Mutating an antibody Fv against a UPF0033 domain-containing protein

The Fv covered a mostly helical surface of its target, a UPF0033 domain-containing protein. Two helical stretches and an adjoining loop formed the site, which mixed hydrophobic side chains with polar and charged ones.

Target sequence: MSPIEISCIGETCITEHIVKFRNAYNKAKPGEIFILVGDNELGKKEILKAAEFMGIEIVEIKDSNNQWTIKFRKG

Starting Fv: VH: EVQLQQSGAELVRAGSSVKMSCKASGYTFTDHEMNWVKQRPGQGLEWIGYIDPRSGGAKYNEKFKGKTTLTVDKSSSTAYMQLRSLTSEDSAVYFCARELVYYYFLYFDYWGQGTTLTVSS VL: DIQMTQTTSSLSASLGDRVTISCRASQDIYNYLNWYQQKPDGTVSLLIYYTSKLYSGVPSRFSGSGSGTDYSLTISNLEQEDIATYFCQQAQDFPVTFGGGTKLEIK

Structure prediction before any mutation:
Amino acid sequence: MSPIEISCIGETCITEHIVKFRNAYNKAKPGEIFILVGDNELGKKEILKAAEFMGIEIVEIKDSNNQWTIKFRKG
Amino acid sequence: EVQLQQSGAELVRAGSSVKMSCKASGYTFTDHEMNWVKQRPGQGLEWIGYIDPRSGGAKYNEKFKGKTTLTVDKSSSTAYMQLRSLTSEDSAVYFCARELVYYYFLYFDYWGQGTTLTVSS
Amino acid sequence: DIQMTQTTSSLSASLGDRVTISCRASQDIYNYLNWYQQKPDGTVSLLIYYTSKLYSGVPSRFSGSGSGTDYSLTISNLEQEDIATYFCQQAQDFPVTFGGGTKLEIK
Repeated sequence: MSPIEISCIGETCITEHIVKFRNAYNKAKPGEIFILVGDNELGKKEILKAAEFMGIEIVEIKDSNNQWTIKFRKG
Repeated sequence: EVQLQQSGAELVRAGSSVKMSCKASGYTFTDHEMNWVKQRPGQGLEWIGYIDPRSGGAKYNEKFKGKTTLTVDKSSSTAYMQLRSLTSEDSAVYFCARELVYYYFLYFDYWGQGTTLTVSS
Repeated sequence: DIQMTQTTSSLSASLGDRVTISCRASQDIYNYLNWYQQKPDGTVSLLIYYTSKLYSGVPSRFSGSGSGTDYSLTISNLEQEDIATYFCQQAQDFPVTFGGGTKLEIK
């Protein structure tokens, strides 16, 4: 099964990053992987801060070609 | 103390444009999106859109695309909303409201006093 | 778009009463529900965010509850200053949307 993947590419507003993160989390079932991809560093920081506050496991962070990919596990 | 001071009431002719302002103080202007909300007399609240003062990027409710333009002036900590091609349906009180994203919570924690727009034919 | 409905458009109550204002969403909003108060002079302020969290400085006689599509605001020990219109707002998704408001009067 391909994990849920949500794109924040081209998104400049932090609010949209958080809303997309919450929506990906809500769509994932317990134990499932979900992935966010983006190109805004402030958006990345706010997503990671939100994930830490929620206690969500961060499986992997990749940074390449001015883009980031964050893989989460819904516990 | 956070304050949002909006420009004064406007009386304008149908078909014209208006630009109203929202001056922020008491916080770092570029740290928070600024939202705009419409309230027609005796009616509820309608979200128009927000602007990110850091980038100048805006997001609009589809109902208000083409009607509105949101801008900011970082040097004066002021957000602006322009309404064009005014009709009587645009007569309303317009609020600016500061957005706070607290971890993953999103809410409007401070509101301006509102600007009353009256459109005459 | 997520539609928010406040079925009761106005209500009257006595000082000291406990009142409950209802708000319903057209789909699950995952507790991303805020409450705002608009005083008669037009001033709007935040009361509650994320269904039940009291915003700083808001009196503890205000409380919120709900889940899924059904939410409520409760005001206990009603005071004169609580004369206002109360709006719910979903912040689950854009466009954020508001209920039609419930106007509270003290008899």

All the complexes were modeled, and the binding outcomes were predicted from them rather than measured. Binder residues carry H: or L: for the heavy or light chain, target residues have no prefix, and numbering is sequential along each chain. Each mutant was made from the best design at that point, called the parent.

1. H:Y103→V was paired with L:D93→L. The tyrosine, in CDR-H3, had rested against K49 and F53, while the CDR-L3 aspartate only grazed V19 and N23. Binding-wise, the mutant was predicted to be severely impaired. Valine touched A50 and F53 but not K49, and the leucine merely brushed N23. H:R54 also lost L42, and H:L106 lost T15. Removing the aromatic ring was the likelier cause, although the mutations were not separated.

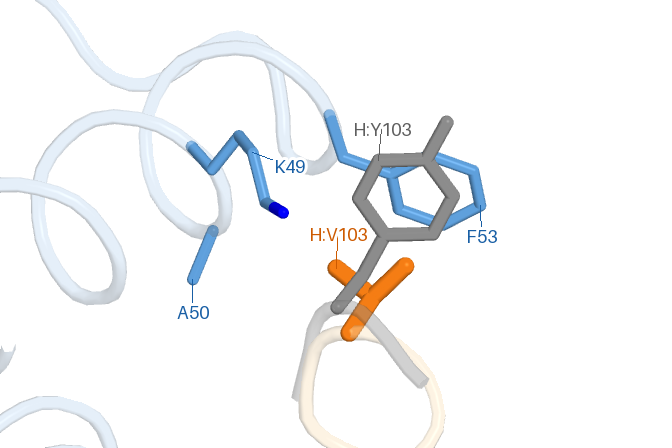
H:Y103→V beside K49, A50 and F53, with the old side chain gray, the new one orange and target residues blue. In every panel, a dashed line is a polar contact in that particular model; the discussion ignores those that don't recur across predictions.

2. H:Y103→N alone replaced the ring that lay against K49 and F53. Predicted binding suffered. Asparagine found no stable contact, and neighboring packing loosened, with H:E99 no longer pressed against T15 and H:V101 leaving T15 and I18. The tyrosine probably both covered a nonpolar patch and helped seat the rest of CDR-H3.

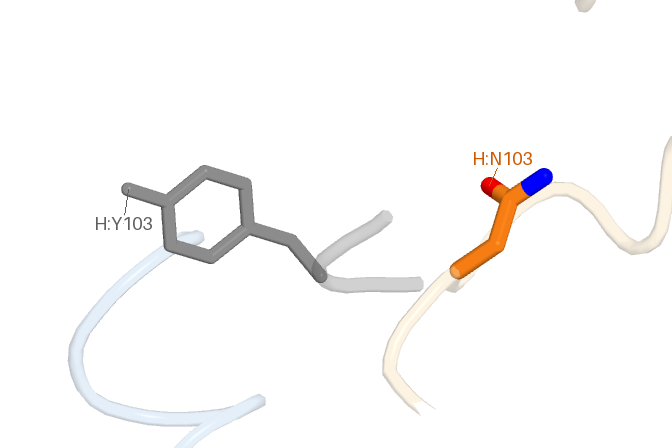
H:Y103→N, with the old binder superimposed on the new pose and no target residue near enough to draw.

3. H:D52→I in CDR-H2 came with L:Y30→F in CDR-L1, at positions that had touched C13 and N26, respectively. Computed affinity turned out much lower. Phenylalanine kept the N26 contact, but isoleucine lay against T12 and I14 instead of C13, and H:R54 lost L42. A bulky, branched residue may have fitted poorly beside the target loop, though a cost from the missing tyrosine hydroxyl could not be excluded.

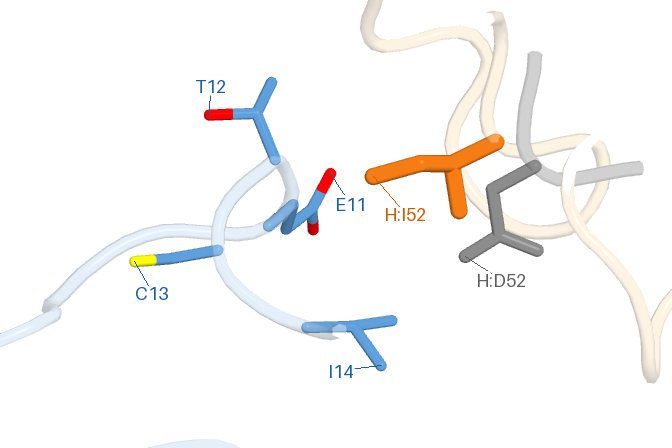
H:D52→I beside E11, T12, C13 and I14.

4. H:D52→G was combined with L:Q92→N. The aspartate had sat against C13, while the CDR-L3 glutamine had hydrogen-bonded to N23 and, through its backbone, to R22. The prediction classed this mutant as affinity-enhancing, and it became the parent. Asparagine kept only the R22 bond, and H:V101 lost T15. Glycine scarcely reached C13, but H:E33 in CDR-H1 now met it. Removing the aspartate may have let the target loop settle differently, but neither mutation could be credited alone.

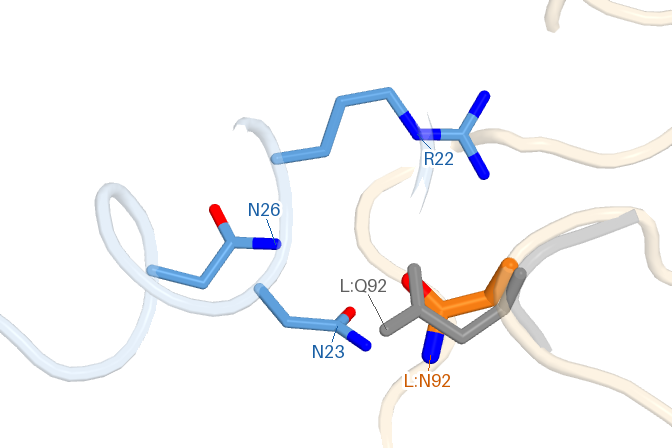
L:Q92→N beside R22, N23 and N26.

5. H:E99→M replaced a CDR-H3 glutamate that had leaned on T15 and hydrogen-bonded to it. In terms of modeled binding, the mutant was impaired. Methionine kept the packing without the bond. H:Y50 lost C13 and T15, and H:E33 lost C13, although the L:N92 backbone gained a bond to N23. In this parent, a polar partner for the threonine seemed to help hold the surrounding contacts together.

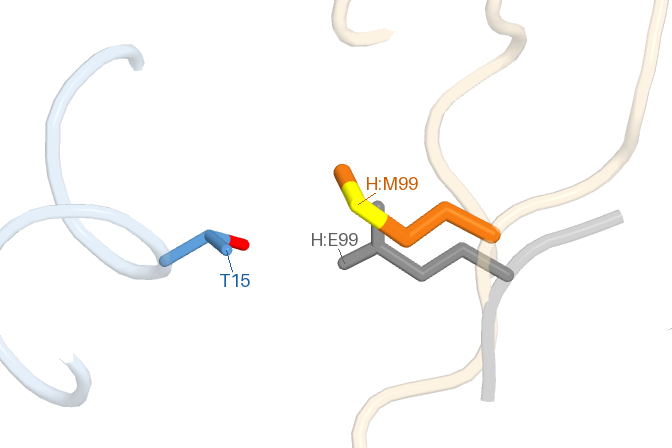
H:E99→M beside T15.

6. H:V101→L and H:Y104→H both lay in CDR-H3. Valine had touched I18, and tyrosine had nestled among R22, F53 and M54 with its backbone bonded to R22. Predicted binding improved, and both mutations were carried forward. The new residues kept the same partners, while H:E33 lost C13 and its T15 bond, and H:Y50 lost T15. The contacts did not explain the gain, though a longer aliphatic chain or a smaller ring might have fitted more snugly.

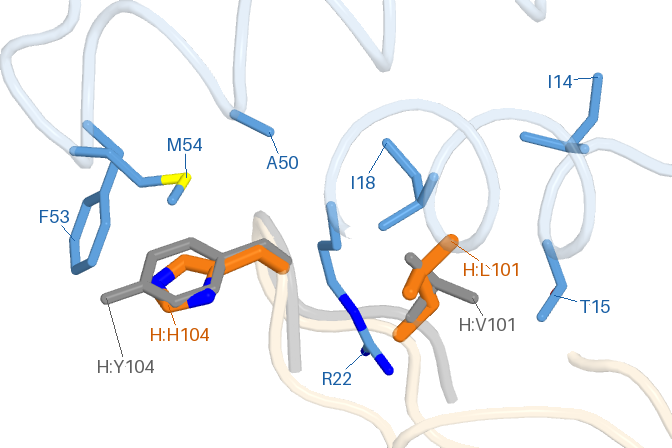
H:Y104→H and H:V101→L among I14, T15, I18, R22, A50, F53 and M54.

7. L:F94→V shortened a CDR-L3 residue that had spanned T15, E16 and V19. Computed affinity came out about the same, so the parent stayed. Valine only skimmed those residues, and H:L106 lost T15, but H:E33 touched C13 and bonded to T15 and the I14 backbone. Those gains may have offset the loss of the ring.

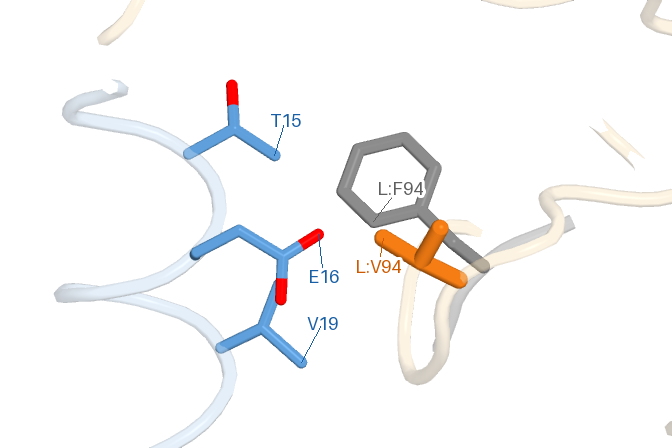
L:F94→V beside T15, E16 and V19.

8. H:Y103→K and H:L106→R put positive charges into CDR-H3, where tyrosine had contacted K49 and F53 and leucine had contacted T15. The pair was classed as strongly affinity-reducing in the prediction. Lysine retained only F53, and arginine stayed on T15. H:H104 no longer lay against R22, nor H:F105 against F53. Repulsion from K49 and R22 plausibly compounded the loss of the ring.

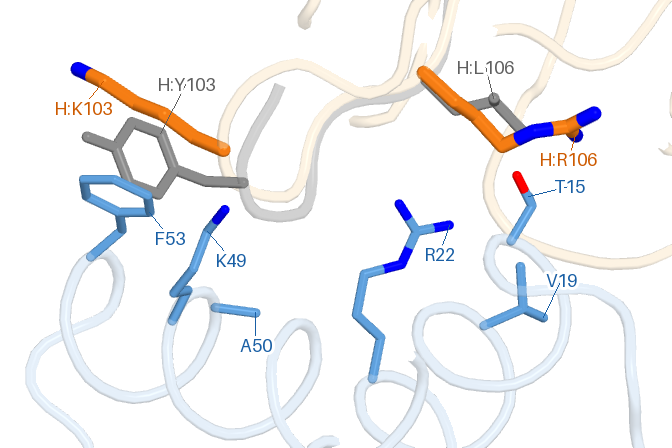
H:Y103→K and H:L106→R among T15, V19, R22, K49, A50 and F53.

9. H:L106→D placed a negative charge where leucine had touched T15. Binding-wise, the mutant was predicted to be essentially unchanged, and it was not kept. Aspartate held on to T15 and formed a salt bridge with R22, while L:F94 lost T15. The bridge may only have repaid the cost of stripping water from the carboxylate.

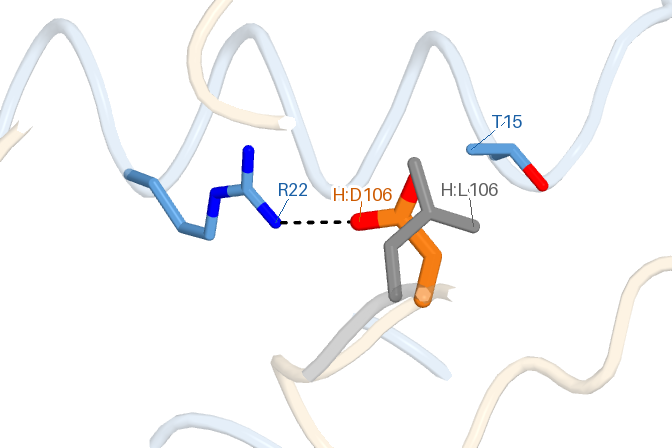
H:L106→D beside T15 and R22.

10. H:Y103→S and L:Y32→S replaced the tyrosine on K49 and F53 and the CDR-L1 tyrosine on R22. Modeled binding suffered badly. H:S103 had no persistent contact, L:S32 hardly reached R22, and H:L101 lost I18. New contacts from H:H104 to A50 and from L:K53 to F53 did not compensate. Serine was probably too small to replace the rings, though each position's share of the loss was unresolved.

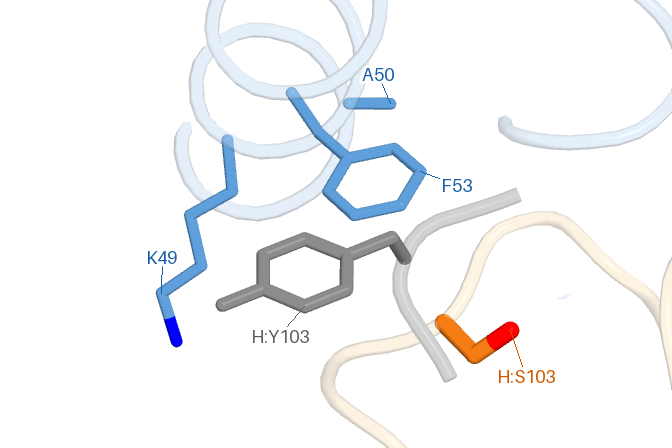
H:Y103→S beside K49, A50 and F53.

11. H:Y103→V was paired this time with L:Y30→L. The former tyrosine had covered K49 and F53, and the latter N26. Predicted affinity turned out far lower. Leucine preserved the N26 contact, while valine again traded K49 for A50. The resemblance to mutant 1, despite a different accompanying mutation, pointed toward the valine as the main liability.

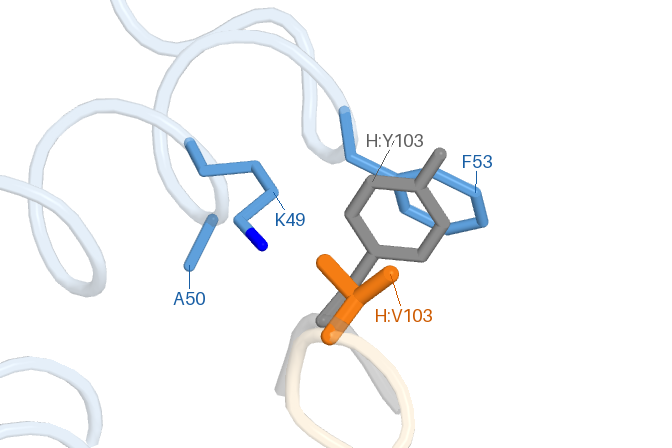
H:Y103→V with K49, A50 and F53.

12. H:E99→M came with L:N92→Y. Glutamate had hydrogen-bonded to T15, and the asparagine backbone to R22. The prediction was roughly affinity-neutral, and the parent was retained. Methionine made only glancing contact with T15, while tyrosine kept the R22 bond, lay against N23 and bonded to it through the backbone. L:Y32 gained a bond to N26, but H:L106 lost T15 and L:F94 lost V19. The tyrosine may have offset a cost from methionine, although the parent had changed since mutant 5.

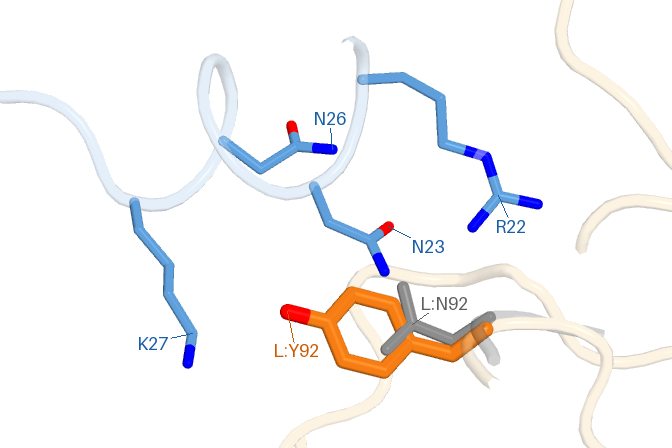
L:N92→Y beside R22, N23, N26 and K27.

13. H:Y103→G accompanied the reversion H:H104→Y. Tyrosine had lain on K49 and F53, and histidine on R22, F53 and M54. As for binding, the mutant was computed to be greatly impaired. Glycine only grazed I18, and the restored tyrosine kept R22 and M54 but missed F53. A ring at H:104 apparently could not stand in for one at H:103, and glycine may also have loosened the loop.

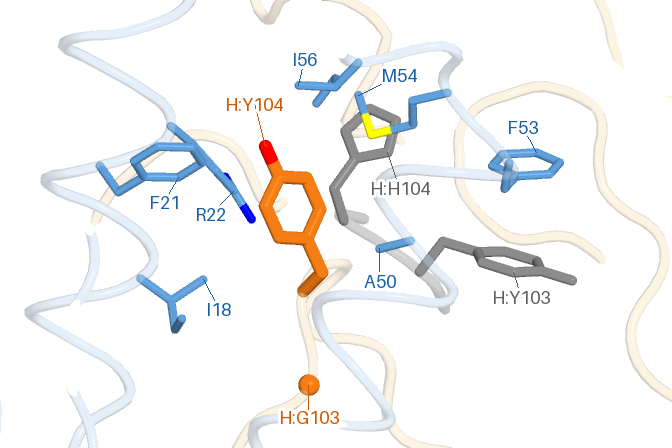
H:H104→Y and H:Y103→G among I18, F21, R22, A50, F53, M54 and I56.

14. L:A91→L enlarged a CDR-L3 residue whose backbone had bonded to R22. Predicted binding improved, and this mutant became the parent. Leucine kept that bond and added no target contact. H:Y50 regained T15, and H:E33 bonded to T15 and the I14 backbone. The effect was probably indirect, perhaps through firmer packing within the Fv. The H:E33 bonds alone could not explain it, having also appeared in mutants 7, 8 and 9.

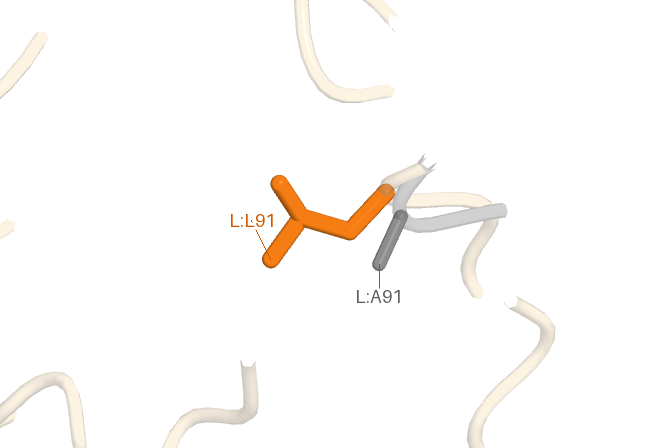
L:A91→L, with no target residue near enough to draw.

15. H:L101→V and H:H104→Y restored the starting residues where leucine had touched I18 and E46, and histidine R22, F53 and M54. Computed affinity came out lower. Valine met I14 and I18 but not E46, and tyrosine kept the histidine's partners. H:L106 shifted from T15 to I18, while H:E33 picked up C13 and H:S55 picked up T12. As in mutant 6, leucine and histidine seemed the better-fitting pair, with their separate contributions unknown.

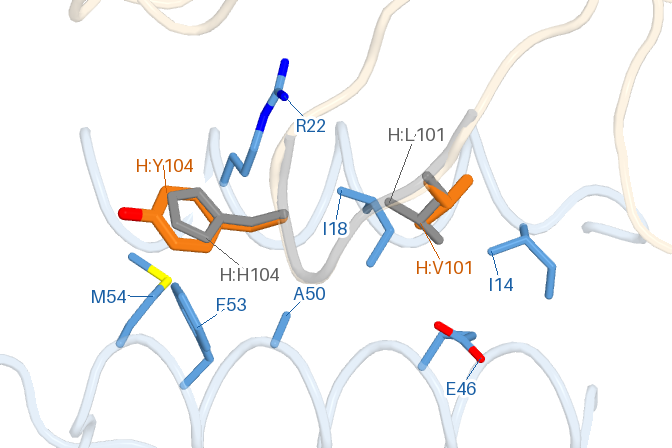
H:H104→Y and H:L101→V among I14, I18, R22, E46, A50, F53 and M54.

16. L:D93→Q removed the charge from a residue that had lightly brushed V19 and N23. The mutant was classed as about neutral for predicted affinity and was not kept. Glutamine made only marginal contact with V19, suggesting that this side chain contributed little to the interface.

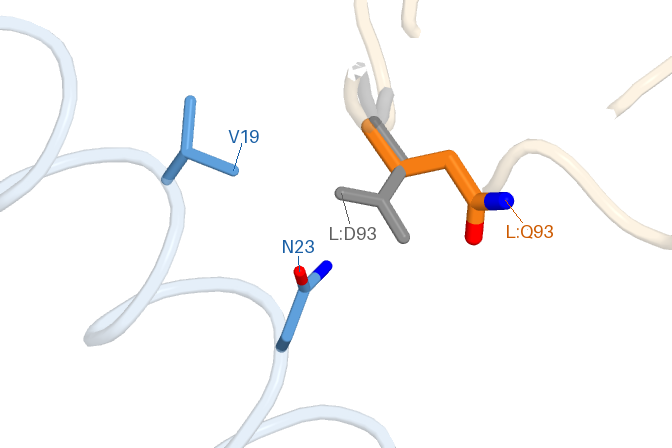
L:D93→Q beside V19 and N23.

The best design overall was mutant 14, carrying H:D52→G, H:V101→L, H:Y104→H, L:A91→L and L:Q92→N. It was predicted to bind far better than the starting Fv, and its interface was modeled with confidence.

Final Fv: VH: EVQLQQSGAELVRAGSSVKMSCKASGYTFTDHEMNWVKQRPGQGLEWIGYIGPRSGGAKYNEKFKGKTTLTVDKSSSTAYMQLRSLTSEDSAVYFCARELLYYHFLYFDYWGQGTTLTVSS VL: DIQMTQTTSSLSASLGDRVTISCRASQDIYNYLNWYQQKPDGTVSLLIYYTSKLYSGVPSRFSGSGSGTDYSLTISNLEQEDIATYFCQQLNDFPVTFGGGTKLEIK

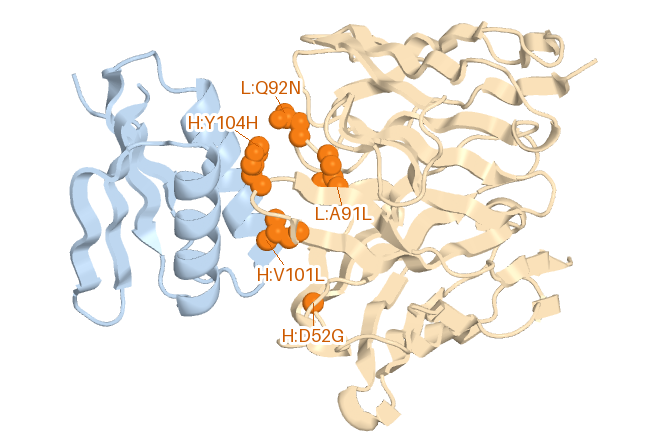
The whole final complex, with the target pale blue, the binder pale orange and side chains that differ from the start as orange spheres.

Against this target, the predictions most consistently favored a large aromatic side chain, tyrosine, at H:103, lying over K49 and F53. Beside it, H:F105 also covered F53, and leucine at H:101 with histidine at H:104 was preferred to valine with tyrosine. R22 was held between H:H104 and L:Y32 and bonded to the backbones of H:104, L:91 and L:92. Leucine was favored over alanine at L:91, and glycine at H:52 was favored together with asparagine at L:92. Around T15, the best model placed the hydrogen-bonding glutamates H:E33 and H:E99 amid packing from H:Y50, H:L106 and L:F94, with H:K59 forming a salt bridge to E16.

The predictions argued against small, branched or positively charged replacements for H:Y103, and against methionine at H:99 on its own. Isoleucine at H:52, arginine at H:106, serine at L:32 and replacements for L:Y30 were suspect, but appeared only in paired mutations. Glutamine at L:93, valine at L:94 and aspartate at H:106 were tolerated without predicted benefit, even where a new salt bridge formed.